# Shaping a minibinder for a YprB ribonuclease H-like protein

How can a small helical protein grip a surface where aromatic rings, charged side chains and exposed backbone lie side by side? Burying the rings is generally favorable, but any polar group buried with them loses its water and needs a new partner. That is the problem at this site on a YprB ribonuclease H-like domain-containing protein from the Patescibacteria group, shown here as what may be a single domain.

Target: MAGKEVVLDIETANTFQEVGAYDHSKLVISVIGCYFYETDEYKAYETHELADLWPRLERCDRIIGYNTKGFDLPVMNNYYPGNFLTFSNLDIMEEIERSLGHRLKLDDVASACLGYGKTGHGLQAVEWWKQGKKDEVKKYCLDDVRVTKELYEYGLKYQALAYADRLGGRKGIPVDFVHKAAEKATINLTMPF

Starting binder, 63 residues: MTDEELFEKAEAVLNELRELKGGEPTKEEAEDYIWYVFDMSDEDLEYLFNYEGFRLEYARKLQ

This is the structural model for those sequences.
């Protein structure tokens, strides 16, 4: 996977409760954390730096995240003239739900697969941002990016994720994280018109 | 937590969502929002969404 895939996660400076509406267009980004496979780089972007991020996402092969289609991408669209939902995306929560029939928290899947999970809750990061603890928010965001990246790599390697059931038994979740755009591009090369 | 406590929490969160939307949420919106605000185990949430009485009442309210 030396491709141009990007793992990302966002944090917000406010909540739906604070804005008084369940409306992603009213949420304000505090941080977007990214891992870039192309350069093997972790980087956190504040809102004033997003103009530096957009070209990198426009050139990436696929955006990878956890519930990104349900949360991160709709909020990011507030800052972008296009629509990130039209980009090639892998949403790991969506793949788990498709395979298992229900959702799992990132922390629970990561604990079962990797032996550790994320540190904290997204609403905690909102409070840190309000307190001016920007370094804590960036660290939290990039830690979630790292966990998501490692979970992606696990699912790519084993073609499955895992979780712990009620009885403590380890259960497998078949997944297919292979990038379908690469398959389509190969087909186009073999049938030139 | 008891089943009664779980359902009371879920109903309170759903009422909050109704206020934020200004109307009835879809089933998918309700599930998304409950996952967004709840600090609960996956086991408790799975139990909640699969409990027959809650599902019947929930489906009725979303029609």
């Amino acid at each position: 996977m030396a491709g141009k895939e990007v793992v990302l996660d966002i944090e917000t400076a406010n909540t739906f409760q604070e804005v008084g509406a369940y409306d992603h267009s009213k949420l304000v980004i505090s941080v977007i954390g990214c891992y870039f496979y192309e350069t093997d780089e972790y980087k956190a972007y504040e809102t004033h730096e997003l103009a530096d991020l957009w070209p990198r996402l426009e050139r990436c092969d696929r955006i990878i995240g956890y519930n990104t289609k349900g949360f991160d991408l709709p909020v990011m669209n507030n800052y972008y003239p296009g629509n990130f939902l039209t980009f090639s995306n892998l949403d790991i929560m969506e793949e788990i739900e498709r395979s298992l029939g229900h959702r799992l928290k990132l922390d629970d899947v990561a604990s079962a697969c990797l032996g550790y999970g994320k540190t904290g809750h997204g609403l905690q990061a909102v409070e840190w941002w309000k307190q001016g603890k920007k370094d804590e928010v960036k660290k939290y965001c990039l830690d979630d990016v790292r966990v998501t990246k490692e979970l992606y790599e696990y699912g790519l390697k084993y073609q499955a994720l895992a979780y712990a059931d009620r009885l403590g038994g380890r259960k497998g979740i078949p997944v297919d994280f292979v990038h379908k755009a690469a398959e389509k591009a190969t087909i186009n090369l073999t049938m030139p018109f | 937590m008891t089943d009664e406590e779980l359902f009371e929490k879920a109903e309170a969160v759903l009422n909050e969502l109704r206020e934020l939307k200004g109307g009835e949420p879809t089933k998918e919106e309700a599930e998304d929002y409950i996952w967004y605000v709840f600090d609960m185990s996956d086991e408790d949430l799975e139990y909640l969404f699969n409990y027959e009485g809650f599902r019947l009442e929930y489906a009725r309210k979303l029609q």

All structures and effects on binding here are computational predictions, not experimental measurements. Mutations are always in the binder, and each variant is compared with the reference, the best design up to that point. The first reference is the starting binder, which the calculation cannot place reliably on the target.

## Helix 3

Q: What does Tyr47Phe do in helix 3?

A: It is expected to help, and becomes the reference. The binder now takes a credible position, with Phe47 against the target's Arg166. Dropping the hydroxyl may make the ring easier to bury, though the uncertain starting model allows no direct comparison.

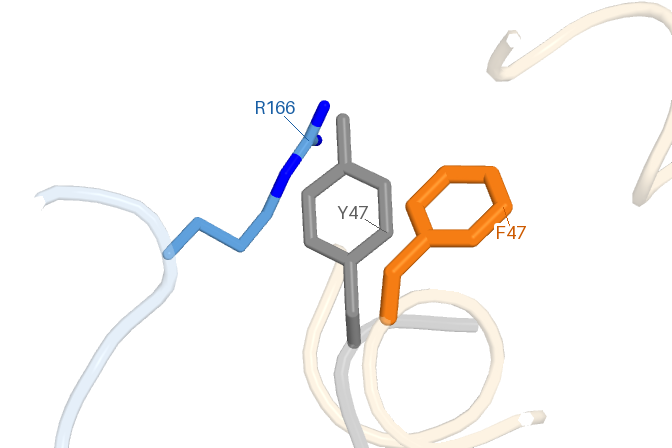
Tyr47Phe by target Arg166, old binder overlaid on the new pose, with the old side chain gray, the new one orange and target residues blue. Dashes in these pictures mark polar contacts in a single prediction; the text goes by what most predictions agree on, which may be fewer bonds.

## Helices 1 and 2 and the loop beyond

Q: How do Leu20Val in helix 1 and Tyr33Lys in helix 2 fare together?

A: They bring a large predicted loss, and the binder's placement becomes uncertain. In the reference, Leu20 lies against the target's Gly20, Ala21 and Tyr22, while Tyr33 touches target Phe16 and Tyr22 and hydrogen-bonds to Gln17. Either shortening the leucine or trading the ring for a charge could disrupt this patch.

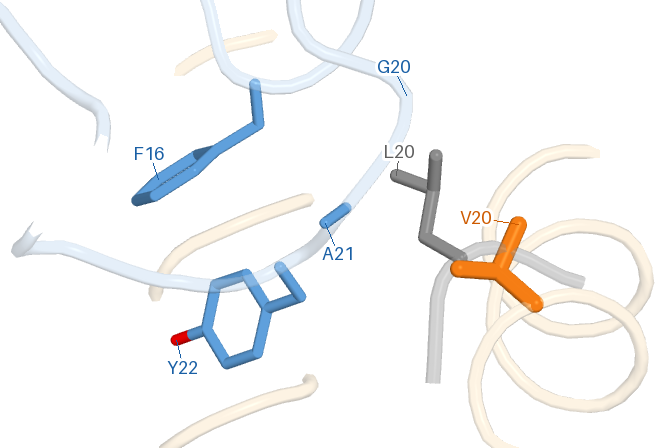
Leu20Val near target Phe16, Gly20, Ala21 and Tyr22, with the variant overlaid on the earlier pose.

Q: What follows from Glu29Tyr with Trp35Phe, both in helix 2?

A: The calculation strongly disfavors the pair and finds no dependable arrangement. Glu29 rests on the target's Tyr22 in the reference, and Trp35 spans target Met93, Arg103, Leu104 and Lys105. A smaller ring may cover that surface poorly, but Glu29Tyr could also be responsible.

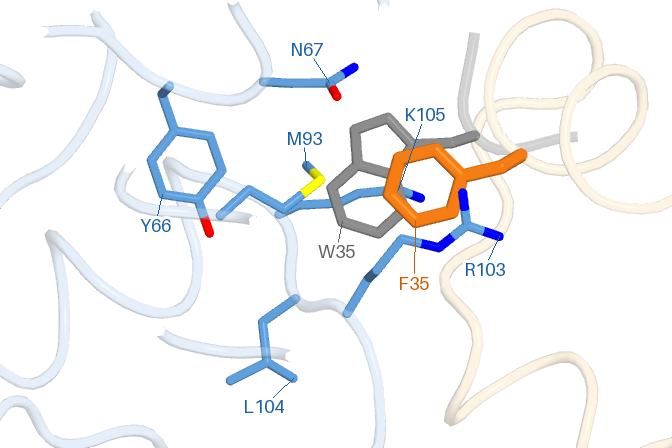
Trp35Phe among target Tyr66, Asn67, Met93, Arg103, Leu104 and Lys105.

Q: What about Asp39Glu in the loop, with Arg55Leu in helix 3?

A: They are predicted to be tolerated, with no real change, so the reference stays. Glu39 keeps the salt bridge to the target's Lys118 and adds a backbone hydrogen bond to target Gly122. Leu55 gives up the arginine's bond to the backbone of target Gly101. These changes may cancel, or simply matter little.

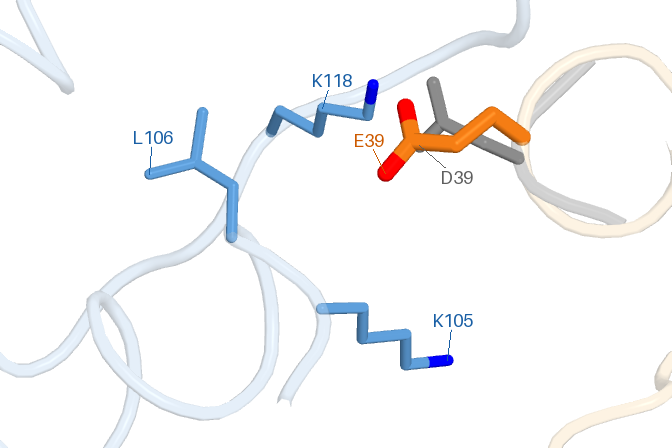
Asp39Glu near target Lys105, Leu106 and Lys118.

Q: What happens with Leu20Thr in helix 1 and Met40Thr in the loop?

A: They are expected to hurt badly, leaving the binder's position unresolved. Besides Leu20, the pair replaces a methionine that lies along the target's Gly122 and Leu123 and hydrogen-bonds through its backbone to target His121 and Leu123. Threonine, shorter and more polar, may be a poor substitute at either site.

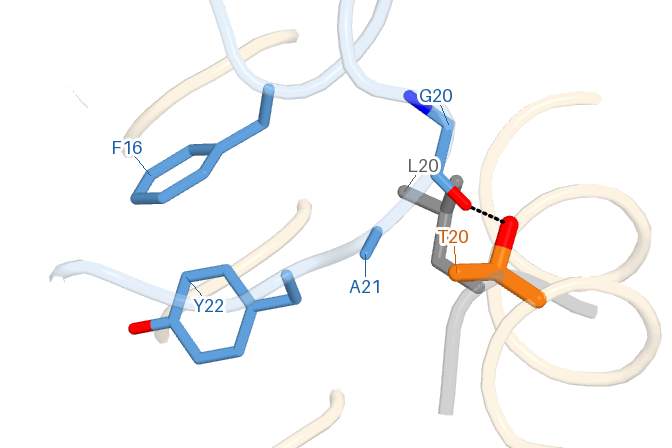
Leu20Thr near target Phe16, Gly20, Ala21 and Tyr22.

Q: And Leu20Ile alone?

A: This is a large predicted loss, again without a reliable placement. Isoleucine matches leucine in size and greasiness but branches closer to the backbone, as valine and threonine do. The surface around the target's Gly20, Ala21 and Tyr22 therefore seems to select for shape.

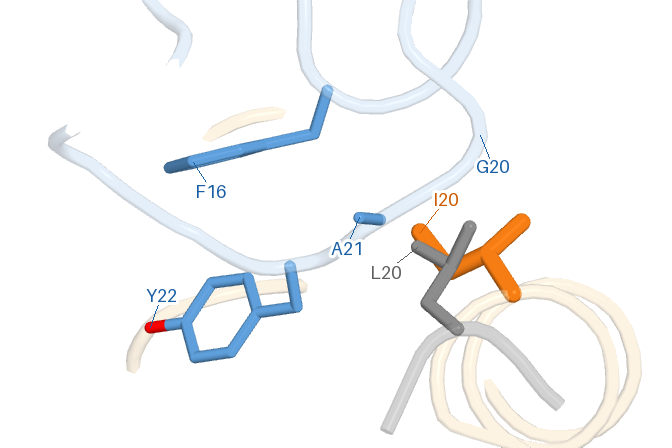
Leu20Ile near target Phe16, Gly20, Ala21 and Tyr22.

Q: What is the effect of Tyr36Phe in helix 2?

A: It is predicted to be very damaging, and no convincing complex emerges. Tyr36 nestles against the target's Phe16 and Phe71 and hydrogen-bonds to the Phe16 backbone. Only the hydroxyl is removed, which suggests that this bond helps anchor the ring.

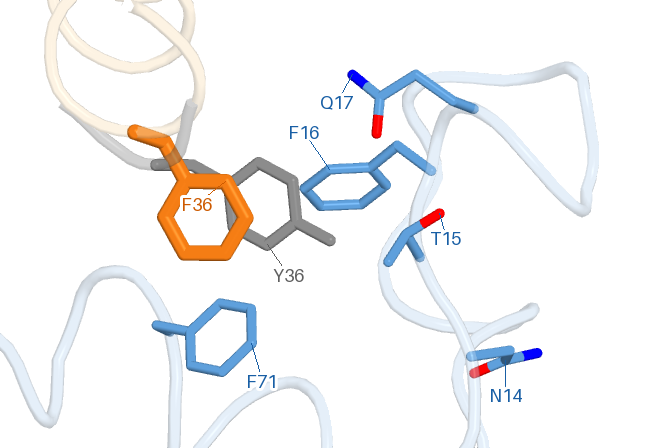
Tyr36Phe near target Asn14, Thr15, Phe16, Gln17 and Phe71.

## Helix 3 and the other helices

Q: How does the calculation treat Asp42Ser with Glu46Arg in helix 3?

A: It strongly favors them, and both enter the reference. The binder shifts on the target. Whereas Asp42 touches target His121, Ser42 sits against Leu104 and hydrogen-bonds to Asp108 and the Lys105 backbone. Arg46 leans on and hydrogen-bonds to target His102, where Glu46 has no lasting partner. Removing acids near the target's Asp108 and His102 plausibly allows this fit, though the pair does not separate their contributions.

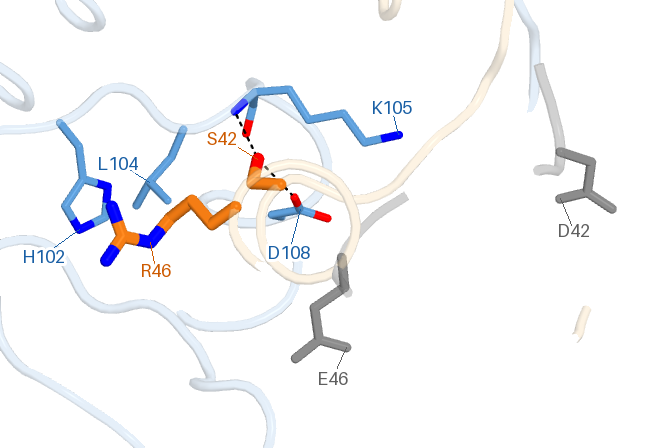
Asp42Ser and Glu46Arg by target His102, Leu104, Lys105 and Asp108, old binder overlaid on the new pose.

Q: What comes of Asp3Pro in helix 1 and Glu43Gln in helix 3?

A: The result is a predicted loss. Gln43 still touches the target's Arg166 and bonds to the backbone of target Ala164 and Asp165, but the salt bridges from binder Asp3 and Asp44 to Arg166 disappear. That arginine probably prefers acidic neighbors.

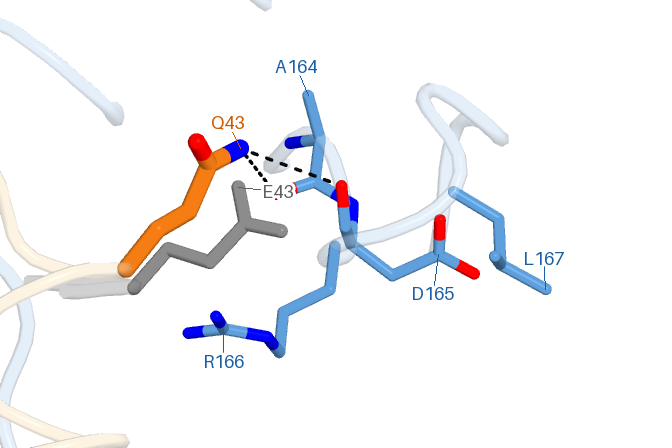
Glu43Gln near target Ala164, Asp165, Arg166 and Leu167.

Q: Where do Leu20Asn and Arg46Ala lead?

A: They are expected to hurt considerably. Asn20 touches only the target's Gly20, losing leucine's contacts with Phe16, Ala21 and Tyr22, including a backbone hydrogen bond to Tyr22. Ala46 still meets target His102 but has no side-chain donor for it. Either change could account for the loss.

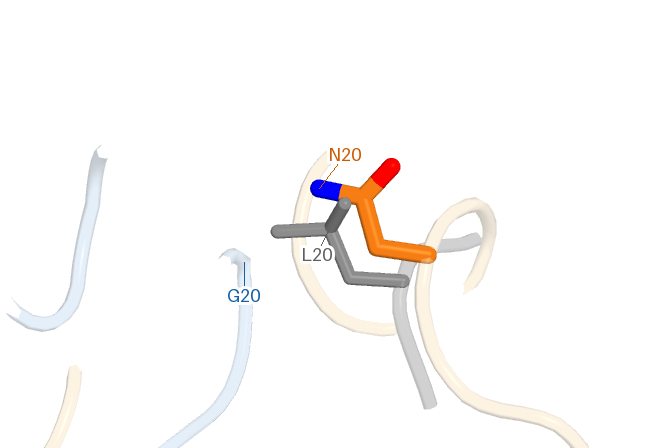
Leu20Asn by target Gly20, old binder overlaid on the new pose.

Q: What do Glu31Gln in helix 2 and Ser42Lys in helix 3 do?

A: The pair is heavily disfavored by the calculation. Gln31 exchanges a salt bridge with the target's Arg103 for a hydrogen bond to target Glu97. The binder shifts, and Lys42 lies by target His121, without serine's bonds to Lys105 and Asp108. Lysine may be too long for that spot despite its complementary charge, although the lost bridge may also count.

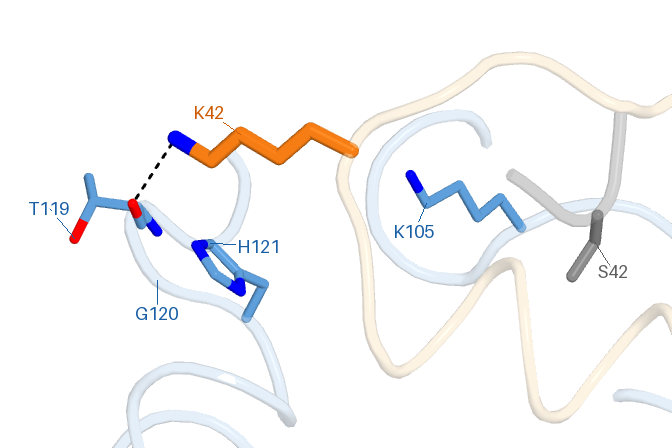
Ser42Lys near target Lys105, Thr119, Gly120 and His121, old binder overlaid on the new pose.

Q: How about Phe7Val in helix 1 with Arg55Lys in helix 3?

A: A large loss is predicted. Neither position keeps up contact with the target before or after, so the contacts offer no explanation. A smaller residue at position 7 might weaken the binder's own core.

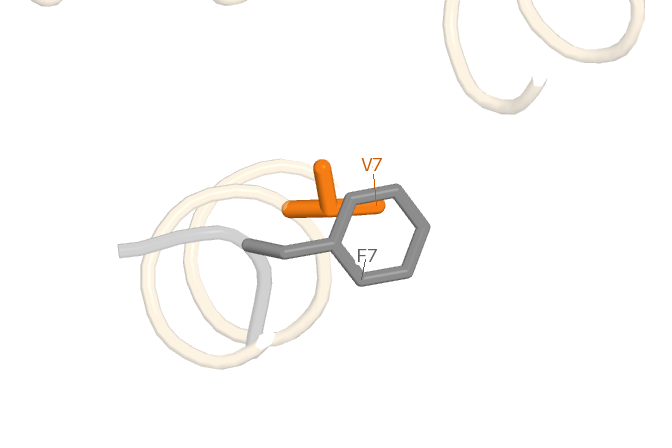
Phe7Val, with no target residue near enough to draw.

## The loop and the surrounding helices

Q: What results from Val13Ile in helix 1 and Met40Ile in the loop?

A: They are predicted to be advantageous, and both are carried forward. Position 13 stays clear of the target, and Ile40 keeps methionine's backbone hydrogen bond to target Lys105. The contacts do not explain the gain; better internal packing is one possibility.

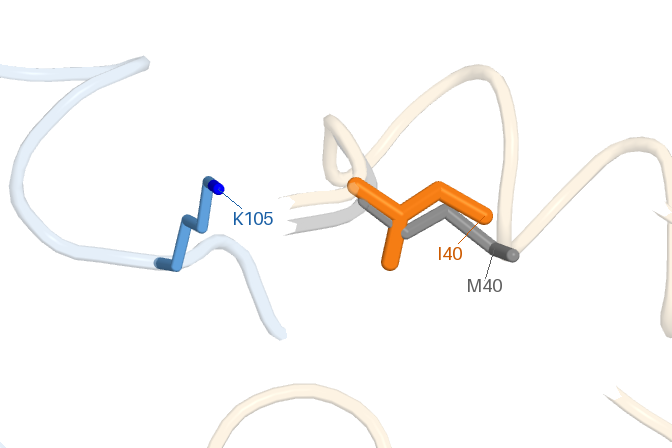
Met40Ile beside target Lys105.

Q: How do Glu28Arg and Glu29Tyr affect helix 2?

A: They are expected to hurt greatly. Arg28 escapes glutamate's like-charge encounter with the target's Glu97, but meets another with target Arg103 and loses the backbone bond to it. Tyr29 adds a hydrogen bond to the backbone of target Tyr22, while binder Asp32 loses its bond to target Asn67. Repulsion is a plausible cause, yet Glu29Tyr appears in an earlier large loss too.

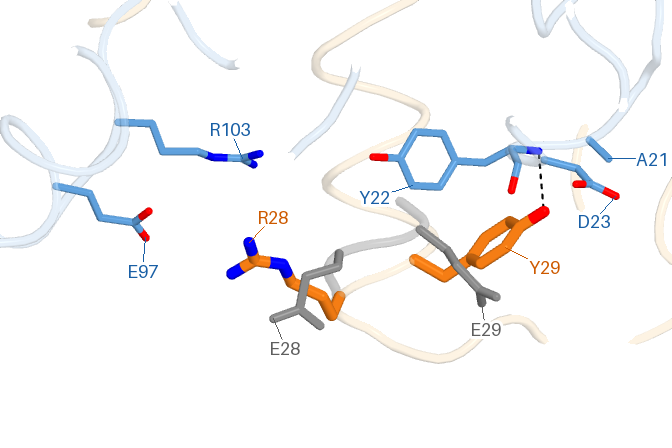
Glu28Arg and Glu29Tyr near target Ala21, Tyr22, Asp23, Glu97 and Arg103, old binder overlaid on the new pose.

Q: What is the outcome of Ile40Val with Arg46Lys?

A: The calculation disfavors them sharply. Lys46 preserves arginine's contacts with the target's His102, but Val40 only grazes target Lys105, and the backbone bond to it now comes from binder Phe38. Farther off, binder Leu20 parts from target Tyr22. The loop may have settled differently, though neither mutation is tested alone.

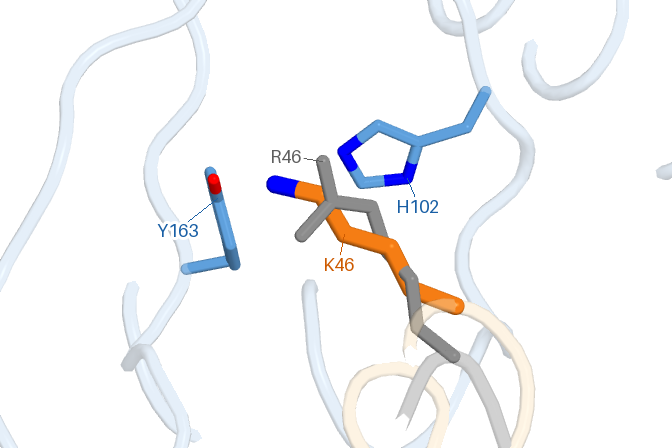
Arg46Lys near target His102 and Tyr163.

Q: What does Tyr33Glu do by itself?

A: It is predicted to be highly damaging. Glu33 retains the hydrogen bond to the target's Gln17 but loses the ring's contacts with target Phe16 and Tyr22. Binder Tyr36 also lets go of Phe16. The ring seems to be what matters, consistent with the earlier Tyr33Lys variant.

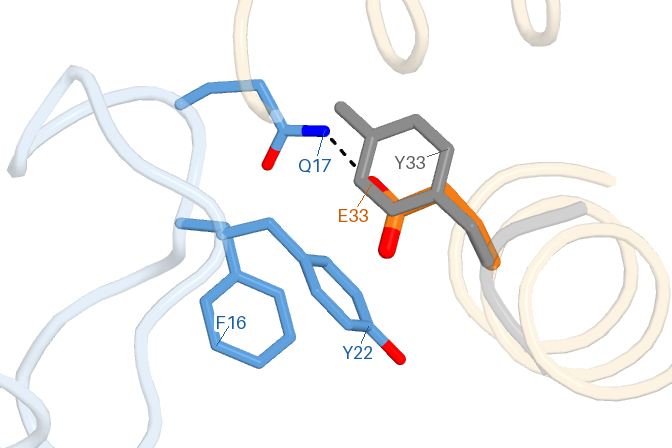
Tyr33Glu near target Phe16, Gln17 and Tyr22.

Q: What happens with Ser42Asp?

A: This brings a large predicted loss. Asp42 stays against the target's Leu104 and keeps the bonds involving backbone, but its carboxylate faces target Asp108, where serine offers a hydroxyl. Repulsion replacing a hydrogen bond is the likely cost, which suggests that Asp42Ser contributes to the earlier gain.

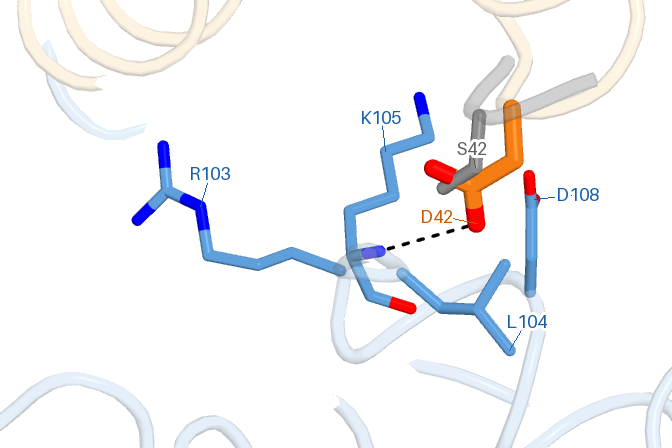
Ser42Asp near target Arg103, Leu104, Lys105 and Asp108.

Q: How do Lys21Tyr in helix 1 and Glu43Gln in helix 3 fare?

A: They are strongly disfavored by the calculation. Tyr21 rests on the target's Tyr22, which lysine only brushes. Gln43 bonds to the backbone of target Ala164 but leaves Tyr163 and no longer offers a negative charge near Arg166. Both variants containing Glu43Gln are predicted losses, though neither isolates it.

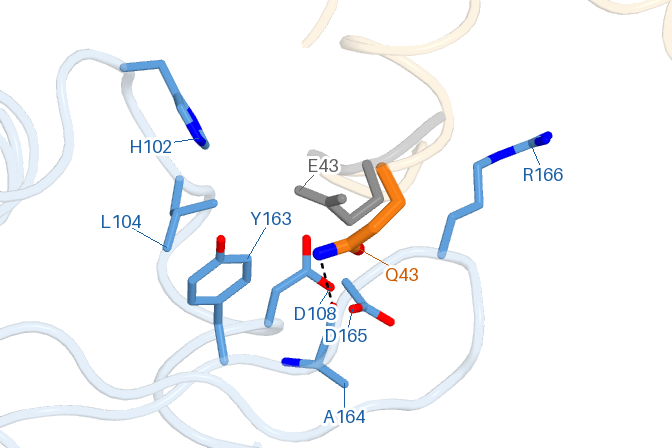
Glu43Gln near target His102, Leu104, Asp108, Tyr163, Ala164, Asp165 and Arg166.

## The whole interface

The best design carries Val13Ile, Met40Ile, Asp42Ser, Glu46Arg and Tyr47Phe. It is a large predicted gain over the start, and its interface is modelled with confidence.

Its sequence: MTDEELFEKAEAILNELRELKGGEPTKEEAEDYIWYVFDISSEDLRFLFNYEGFRLEYARKLQ

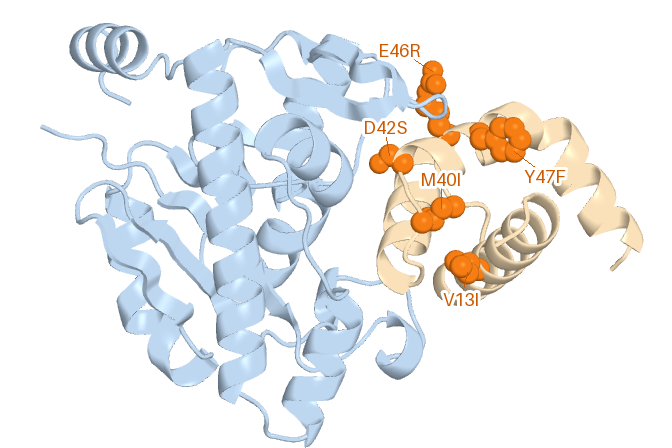
The final complex, with the target pale blue, the binder pale orange and side chains that differ from the start as orange spheres.

Around the target's Phe16 and Tyr22, the predictions favor leucine at binder position 20, an aromatic ring at 33 and tyrosine, with its hydroxyl, at 36. Beside target Asp108 they favor a small, neutral hydrogen-bond donor, serine, at 42. Against target Arg166 they prefer phenylalanine to tyrosine at 47.

With less direct support, the predictions favor keeping the binder's broad Trp35 ring over target Met93 and Arg103 to Lys105, Ile40 by target Lys105 and Arg46 by target His102. Acidic binder residues flank the target's arginines: Glu28, Glu31 and Asp32 at Arg103, and Asp3, Glu43 and Asp44 at Arg166.

The calculation argues against branching near the backbone at binder position 20, a charge in place of the ring at 33, removing the hydroxyl at 36, and an acid or probably a long side chain at 42. Even conservative swaps, and changes away from the interface, can carry a large predicted cost.